# A helical minibinder on an archaeal SCP2 domain-containing protein

The surface covered by this binder was a broad face of β-strands on an archaeal SCP2 domain-containing protein. Hydrophobic side chains lay among polar and charged ones, bordered by loops and a helical stretch. The 69-residue minibinder rested its first two helices on this face, while its third touched the margins.

Target sequence: MKIQPYIEKLKESEEYKDFKSKYPKAFLAAGFFVLDLEGGVNIHQIDFYMPAEKKIAAFSLDGEVKVKILETLNEKIPEPLDMDTNTDLDALSGILTDEMKNRGISESIRKIIAVIQNIDGKRIWNLNCILTGMEILKSHIEDDSQTVLKIEKSSILDIMKKMPAQPQMMKAQANSKEDIKGELDKLDKIEEEIEKAKGKLKEELVEKKSRK

Starting binder sequence: MKKSKKEKKLELALFLMIVLTYAAEDKDNILLLYSIWNQLSDVNPPAKEYGEKVIEQYLENSKEREKRR

This is the structural model for those sequences.
Amino acid sequence: MKIQPYIEKLKESEEYKDFKSKYPKAFLAAGFFVLDLEGGVNIHQIDFYMPAEKKIAAFSLDGEVKVKILETLNEKIPEPLDMDTNTDLDALSGILTDEMKNRGISESIRKIIAVIQNIDGKRIWNLNCILTGMEILKSHIEDDSQTVLKIEKSSILDIMKKMPAQPQMMKAQANSKEDIKGELDKLDKIEEEIEKAKGKLKEELVEKKSRK
Amino acid sequence: MKKSKKEKKLELALFLMIVLTYAAEDKDNILLLYSIWNQLSDVNPPAKEYGEKVIEQYLENSKEREKRR
């Protein structure tokens, strides 16, 4: 999966041409990607900063090009980003997998949520990866060198304990009686699977301590 | 078992909410938070308010820390 075809798709679109005509000072600030290594939903989004409006224009590229203008409460102006990156989307999982092996991390990557932006003059990949075993891997990769600057694991279960409203928000998604029932059944099943995974993760953590 | 289109969207929404919450607590870059929030709101429109609360709390916490310095 390559970034440049999406950049070309964006630049050729009427949505982008109209946007640049209206907001000629807007500049590319970030790329946002969801890469599902298990054949699920992929997302490709390019974000522009609108300095006069102090807003973010988020271009979704997965179908017809669409733009949403997002309100921002942020005081800090992002740096302009050059999307001619040294690292392509296809390379992210390989770079992480190699570093994980070097660190004795045996879990597999299921999904990557990736943001590329300029931070203090450096193009930095900010990665949040869903792993097997209900874990998140956070990593920073410097684009030019492809150096892994940071790797950190966390438990999805610990994060989910801090999301008390999550079932309610998913229940409100439903639009009909059949959809409402279907969503409620799925939410109940997801909650059951999380509780089972929580127990299994506690057992795995005890087992890992015993092996050392 | 084959996942339906709705199940795939719910799974994605759940993962976006998890990562949004984690990134906000880790004091990550605000552009990550806005990007996740935008996609979360599209995938699961009711989650827009959850994402808004997470981002507002992040910004409030950032301002409080700078005042105390």

All structures and binding outcomes described here came from computation rather than measurement. Each variant was made from, and compared with, the working design, meaning the best so far. Changes always refer to binder residues.

## 1. Phe15Tyr+Glu25Tyr+Leu31Lys

Predicted affinity was lower with Phe15Tyr+Glu25Tyr+Leu31Lys. In helix 2, Leu31 had packed against target Ile56, Pro78 and Gln117, whereas lysine met Ala30. In helix 1, Tyr25 gave up a salt bridge to target Lys162, and Tyr15 added a hydrogen bond to target Arg110. Placing a charge in a largely nonpolar site may have been costly, although no change was isolated.

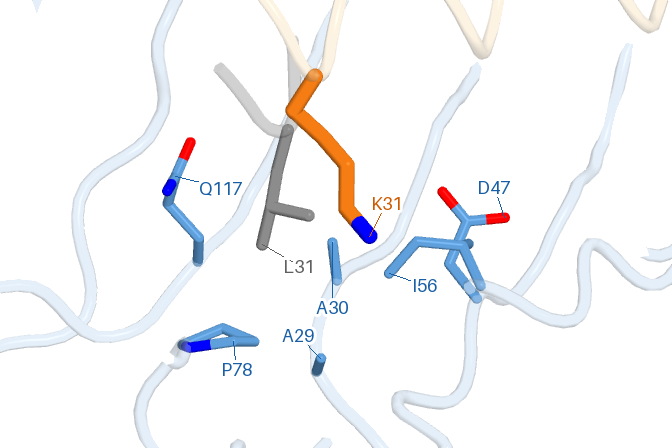
Leu31Lys near target Ala30, Ile56, Pro78 and Gln117, with the old side chain gray, the new one orange and target residues blue. Throughout, dashed lines are the polar contacts of just the one model drawn; a bond that most other predictions lack is treated as absent in the text.

## 2. Asp26Pro+Asp28Pro+Asn38Leu

Asp26Pro+Asp28Pro+Asn38Leu gave much lower predicted affinity. Previously, Asp26 had rested against target Lys138 and Asn38 had hydrogen-bonded to target Gln45, but the variant could not be placed reliably. Two prolines may have distorted the loop joining the binder's first two helices.

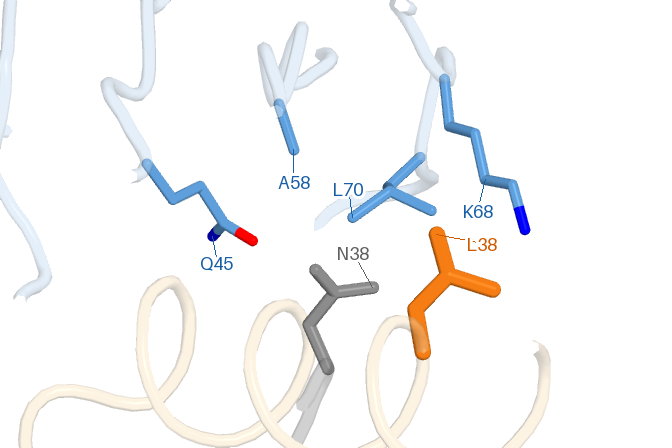
Asn38Leu with target Gln45, Ala58, Lys68 and Leu70.

## 3. Leu16Val+Leu32Ile+Ser35Asn

Combining Leu16Val+Leu32Ile+Ser35Asn lowered predicted affinity sharply. Val16 remained marginal, Ile32 still met target Val115, and Asn35 preserved the contacts with target Phe32 and Asp47. Binder Tyr34 lost its packing against target Ile56, but the contacts did not readily explain so large a drop.

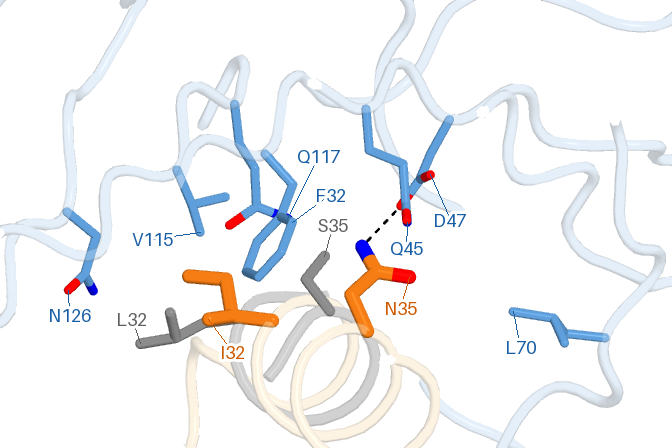
Ser35Asn+Leu32Ile near target Phe32, Asp47, Val115 and Asn126.

## 4. Glu25Ile

Glu25Ile left predicted affinity about the same. Isoleucine replaced the salt bridge to target Lys162 with packing against that lysine, and the binder shifted. The charge pair therefore appeared dispensable.

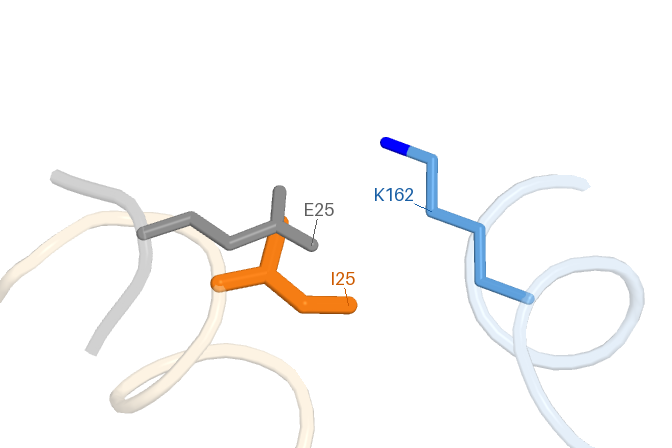
Glu25Ile beside target Lys162.

## 5. Phe15Met+Tyr34Phe+Ala47Glu

For Phe15Met+Tyr34Phe+Ala47Glu, predicted affinity was far lower. Tyr34, in helix 2, had packed against target Ile56 and Thr72 and hydrogen-bonded to the backbone of Leu73. Phenylalanine, lacking the hydroxyl, lay along target residues 70 to 73 without that bond, and the binder moved. Met15 kept the old partners, while Glu47 grazed target Met169. The lost bond was a plausible but unproven cause.

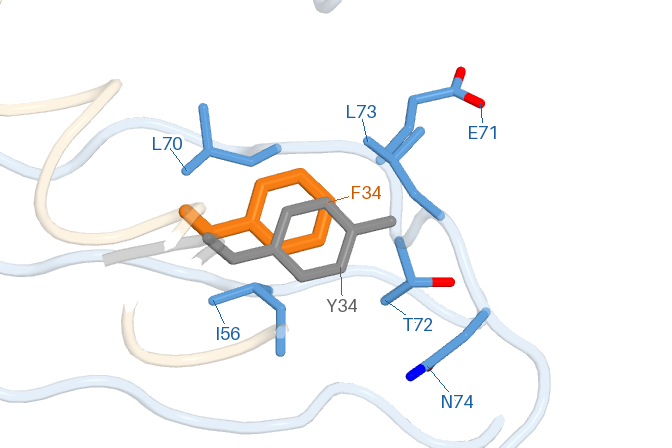
Tyr34Phe with target Ile56 and Leu70 through Asn74.

## 6. Asp28Ser+Leu32Tyr+Asn38Phe

The Asp28Ser+Leu32Tyr+Asn38Phe variant had lower predicted affinity. Tyr32 retained target Val115 and added hydrogen bonds to Asn128 and the Ile113 backbone, while Ser28 made little contact. Phe38 exchanged the hydrogen bond to target Gln45 for packing against Gln45, Ala58 and Lys68. Despite their new contacts, two aromatic rings may have been too bulky for this face of helix 2.

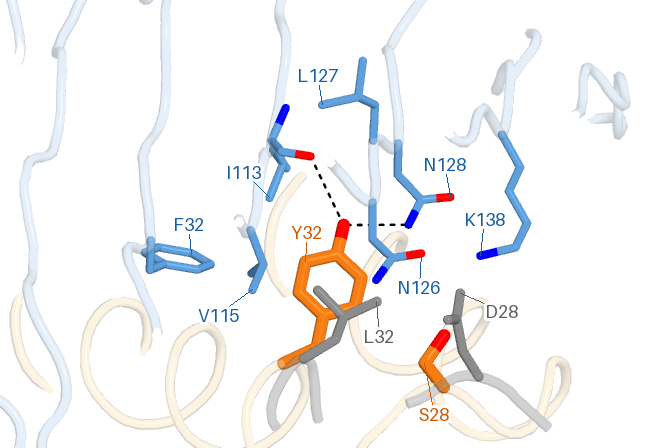
Leu32Tyr+Asp28Ser near target Ile113, Val115, Asn128 and Lys138.

## 7. Thr21Gly

Thr21Gly alone lowered predicted affinity. Threonine had packed against Ile159 and Met163 of the target, which glycine scarcely reached, and binder Ile18 also lost contact with Ile159. Both the missing side chain and glycine's flexibility within helix 1 could have contributed.

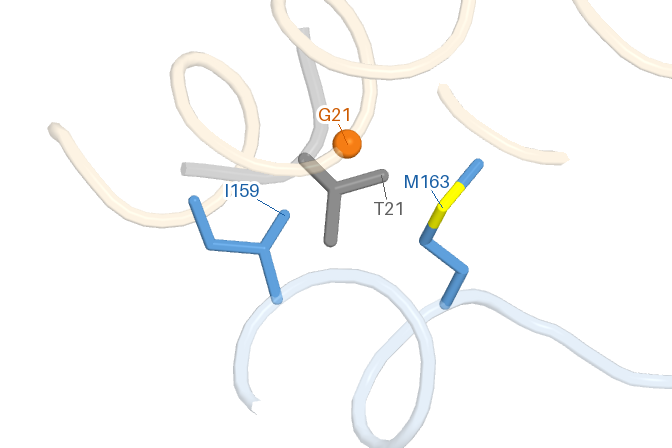
Thr21Gly beside target Ile159 and Met163.

## 8. Ile36Val

Predicted affinity was essentially unchanged by Ile36Val. Valine, one carbon smaller but similarly branched, still packed against target Phe32, which apparently sufficed at this helix 2 position.

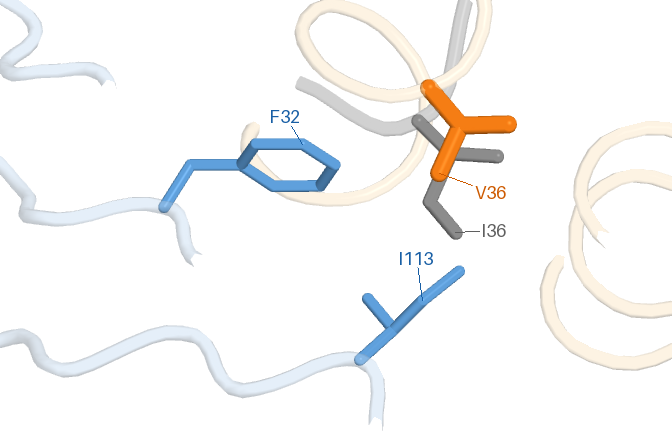
Ile36Val with target Phe32 and Ile113.

## 9. Ile18Ala

Ile18Ala made little difference to predicted affinity. Isoleucine had packed against target Ile156, Ile159 and Met160, whereas alanine made only glancing contacts. Binder Phe15 gained packing against target Ile113, perhaps compensating, or position 18 simply contributed less than its contacts suggested.

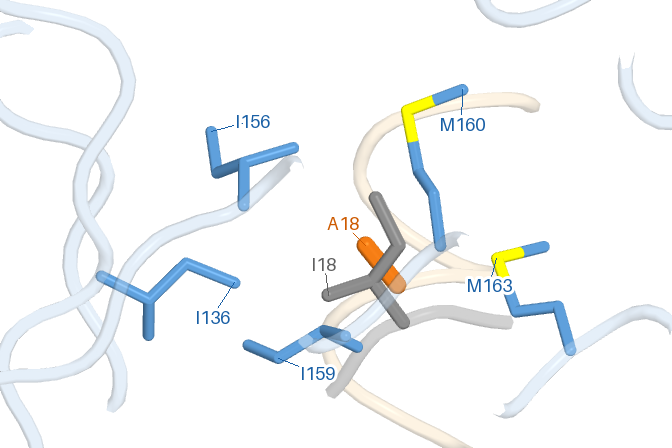
Ile18Ala near target Ile156, Ile159 and Met160.

## 10. Ala47Gln

With Ala47Gln, predicted affinity stayed about level. Alanine in helix 3 had no consistent partner, and glutamine only brushed target Pro164, as suited a peripheral position.

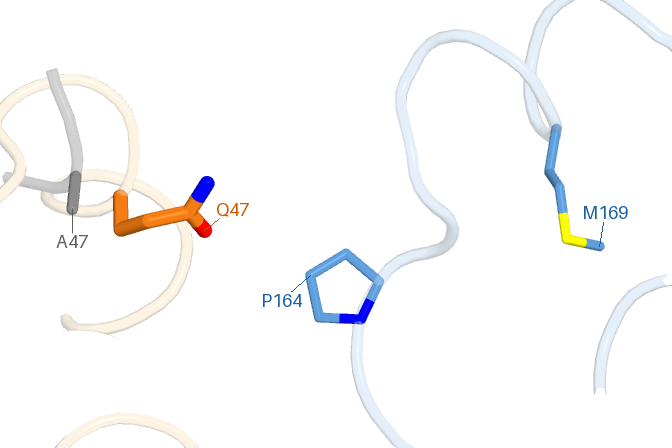
Ala47Gln near target Pro164 and Met169.

## 11. Asn29Tyr

Asn29Tyr produced no clear change in predicted affinity. The loop asparagine had lightly touched target Gln117, and tyrosine settled against target Ile119 and Asn126. Extra packing from this loop seemed to offer little.

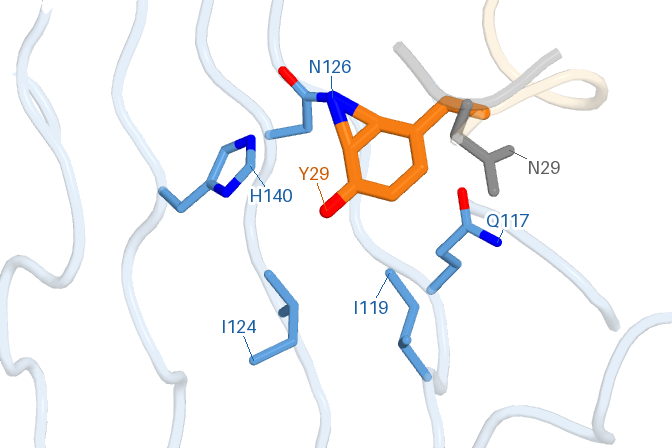
Asn29Tyr with target Gln117, Ile119 and Asn126.

## 12. Tyr22Gln+Asn44Phe+Leu59Phe

Predicted affinity remained similar after Tyr22Gln+Asn44Phe+Leu59Phe. Tyr22 had contacted target Ile136, Lys138 and Ile159 and hydrogen-bonded to Ser154; glutamine kept only Ile159. Previously unengaged, loop position 44 now reached target Leu187 and Glu191, while Phe59 stayed against target Leu73. A gain may have offset a loss.

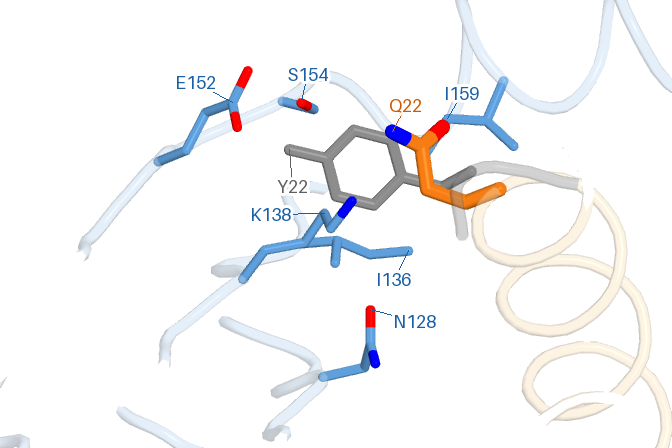
Tyr22Gln among target Ile136, Lys138, Ser154 and Ile159.

## 13. Met17Phe+Ile18Gln+Tyr34Asn

Much lower predicted affinity followed Met17Phe+Ile18Gln+Tyr34Asn. Phe17 still met target Met163, but polar Gln18 hardly engaged its hydrophobic neighbors. Asn34 lost the tyrosine's packing against target Ile56 and Thr72 and bonded to the backbone of Glu71 instead of Leu73, and the binder shifted. Since alanine had been tolerated at position 18, position 34 was the likelier cause, although glutamine could have carried its own cost.

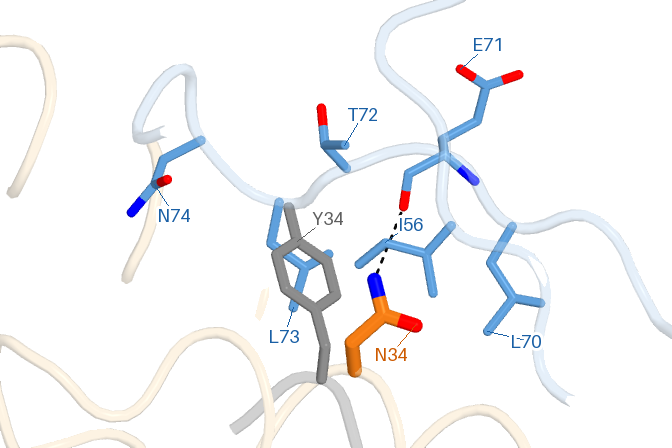
Tyr34Asn with target Ile56, Glu71, Thr72 and Leu73.

## 14. Phe15Thr

Predicted affinity was higher with Phe15Thr. Threonine kept the ring's partners, target Lys111 and Ile130. Elsewhere, binder Tyr34 and Asn38 gained hydrogen bonds to target Asn74 and Lys68, respectively, and binder Tyr50 reached target Pro164. A compact side chain may have let the binder settle more closely than phenylalanine, tyrosine or methionine allowed. This variant replaced the starting sequence as the working design.

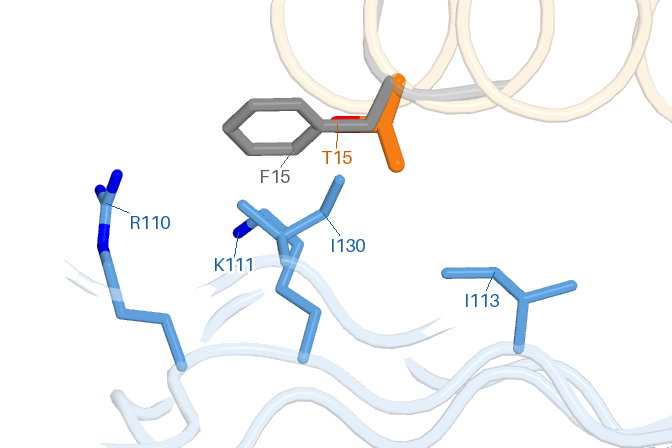
Phe15Thr near target Arg110, Lys111, Ile113 and Ile130.

## 15. Leu10Glu+Leu14Glu+Asn38Val

Adding Leu10Glu+Leu14Glu+Asn38Val gave higher predicted affinity. Val38 surrendered hydrogen bonds to target Gln45 and Lys68 and packed against Ala58, Lys68 and Leu70. The two helix 1 leucines had made little contact; Glu10 now grazed target Ala172, and Glu14 met target Gln173. Valine may have suited a small nonpolar patch, and glutamate the interface edge, but their effects were not separated. All three were carried into the working design.

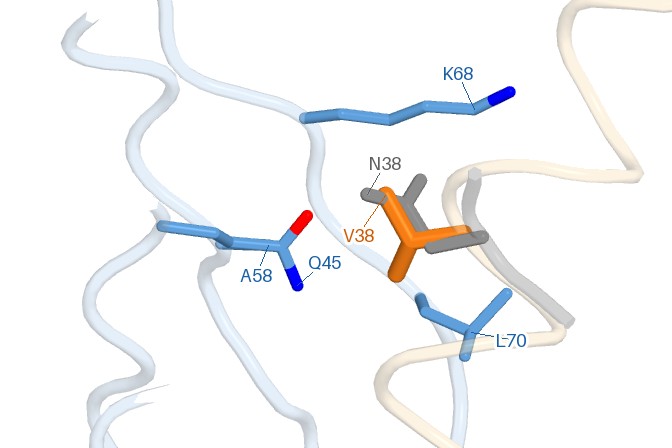
Asn38Val among target Gln45, Ala58, Lys68 and Leu70.

## 16. Tyr34Ser

Tyr34Ser made predicted affinity far lower. Tyrosine had packed against target Ile56, Leu70 and Thr72 while hydrogen-bonding to Leu73 and Asn74. Serine kept a hydroxyl but made only faint contacts, and neighboring binder residues also lost packing. This single change suggested that the ring both filled the site and carried the hydroxyl within reach of the target loop.

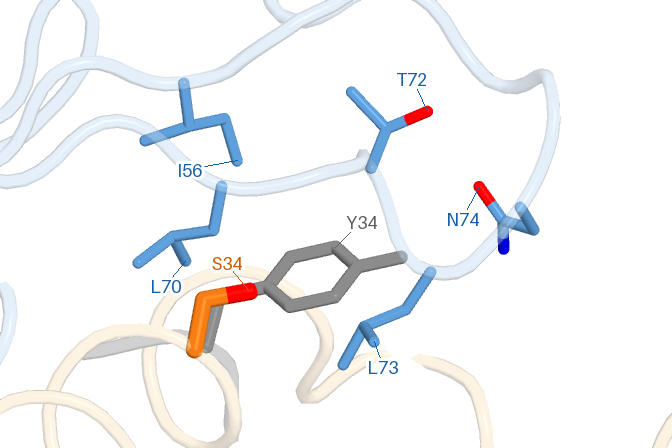
Tyr34Ser with target Ile56, Leu70, Thr72, Leu73 and Asn74.

## 17. Tyr34Ser+Ser35Ala+Ile55Val

The predicted affinity of Tyr34Ser+Ser35Ala+Ile55Val was much lower. Ser34 again lacked the tyrosine's network, Ala35 kept target Phe32 but lost the hydrogen bond to Asp47, and Val55 largely withdrew from target Leu73. Tyr34Ser alone had caused a large drop, so the cost of the other changes remained unknown.

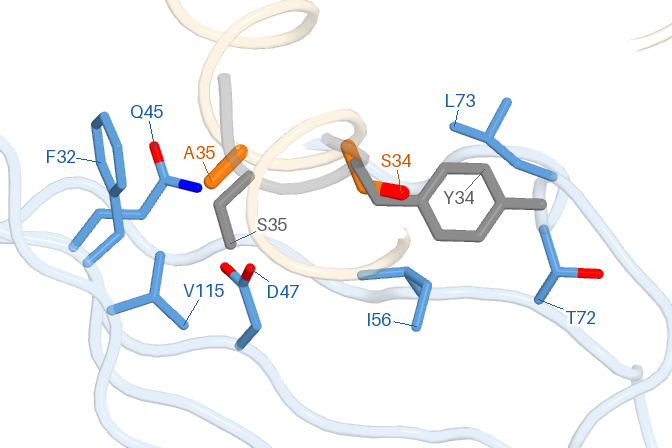
Tyr34Ser+Ser35Ala near target Phe32, Asp47, Ile56 and Leu73.

## 18. Leu59Lys

Leu59Lys resulted in lower predicted affinity. Leucine in helix 3 had covered target Leu73 and Asn74, whereas lysine retained only Leu73. Binder Tyr34 lost its hydrogen bonds to target Asn74, and binder Asp42 its salt bridge to target Lys68. The leucine may have helped hold the target loop against Tyr34.

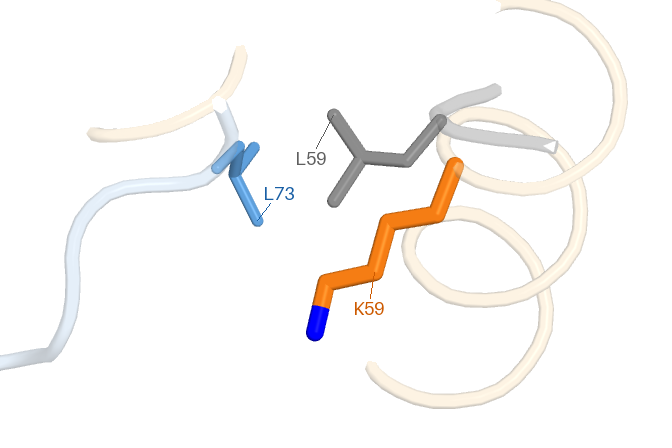
Leu59Lys beside target Leu73, with the old binder superimposed on the new pose.

## What the target wants from a binder

The best design carried Leu10Glu+Leu14Glu+Phe15Thr+Asn38Val. Its predicted affinity was far higher than that of the starting binder, and its interface was modelled with confidence.

Final binder sequence: MKKSKKEKKEELAETLMIVLTYAAEDKDNILLLYSIWVQLSDVNPPAKEYGEKVIEQYLENSKEREKRR

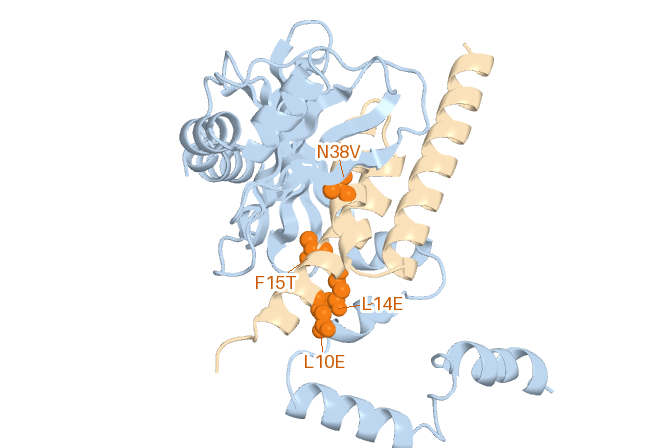
The final complex, with the target pale blue, the binder pale orange and side chains differing from the start as orange spheres.

The predictions most clearly favored tyrosine at binder position 34, with its ring against target Ile56, Leu70 and Thr72 and hydrogen bonds to the Leu73–Asn74 loop. Every variant replacing it had much lower predicted affinity. They also favored leucine over lysine at position 59, compact threonine over phenylalanine at 15, and threonine over glycine at 21, facing target Ile159 and Met163.

Less certainly, because the evidence came from combined changes, the predictions favored leucines at binder positions 31 and 32, Ser35 bonded to target Asp47, a small hydrophobic residue at 38, and glutamates at 10 and 14. Binder positions 18, 25, 29, 36 and 47 each tolerated a single change. Lysine at 31, paired aromatic rings at 32 and 38, and prolines between the first two helices appeared only in variants with lower predicted affinity, and so seemed best avoided.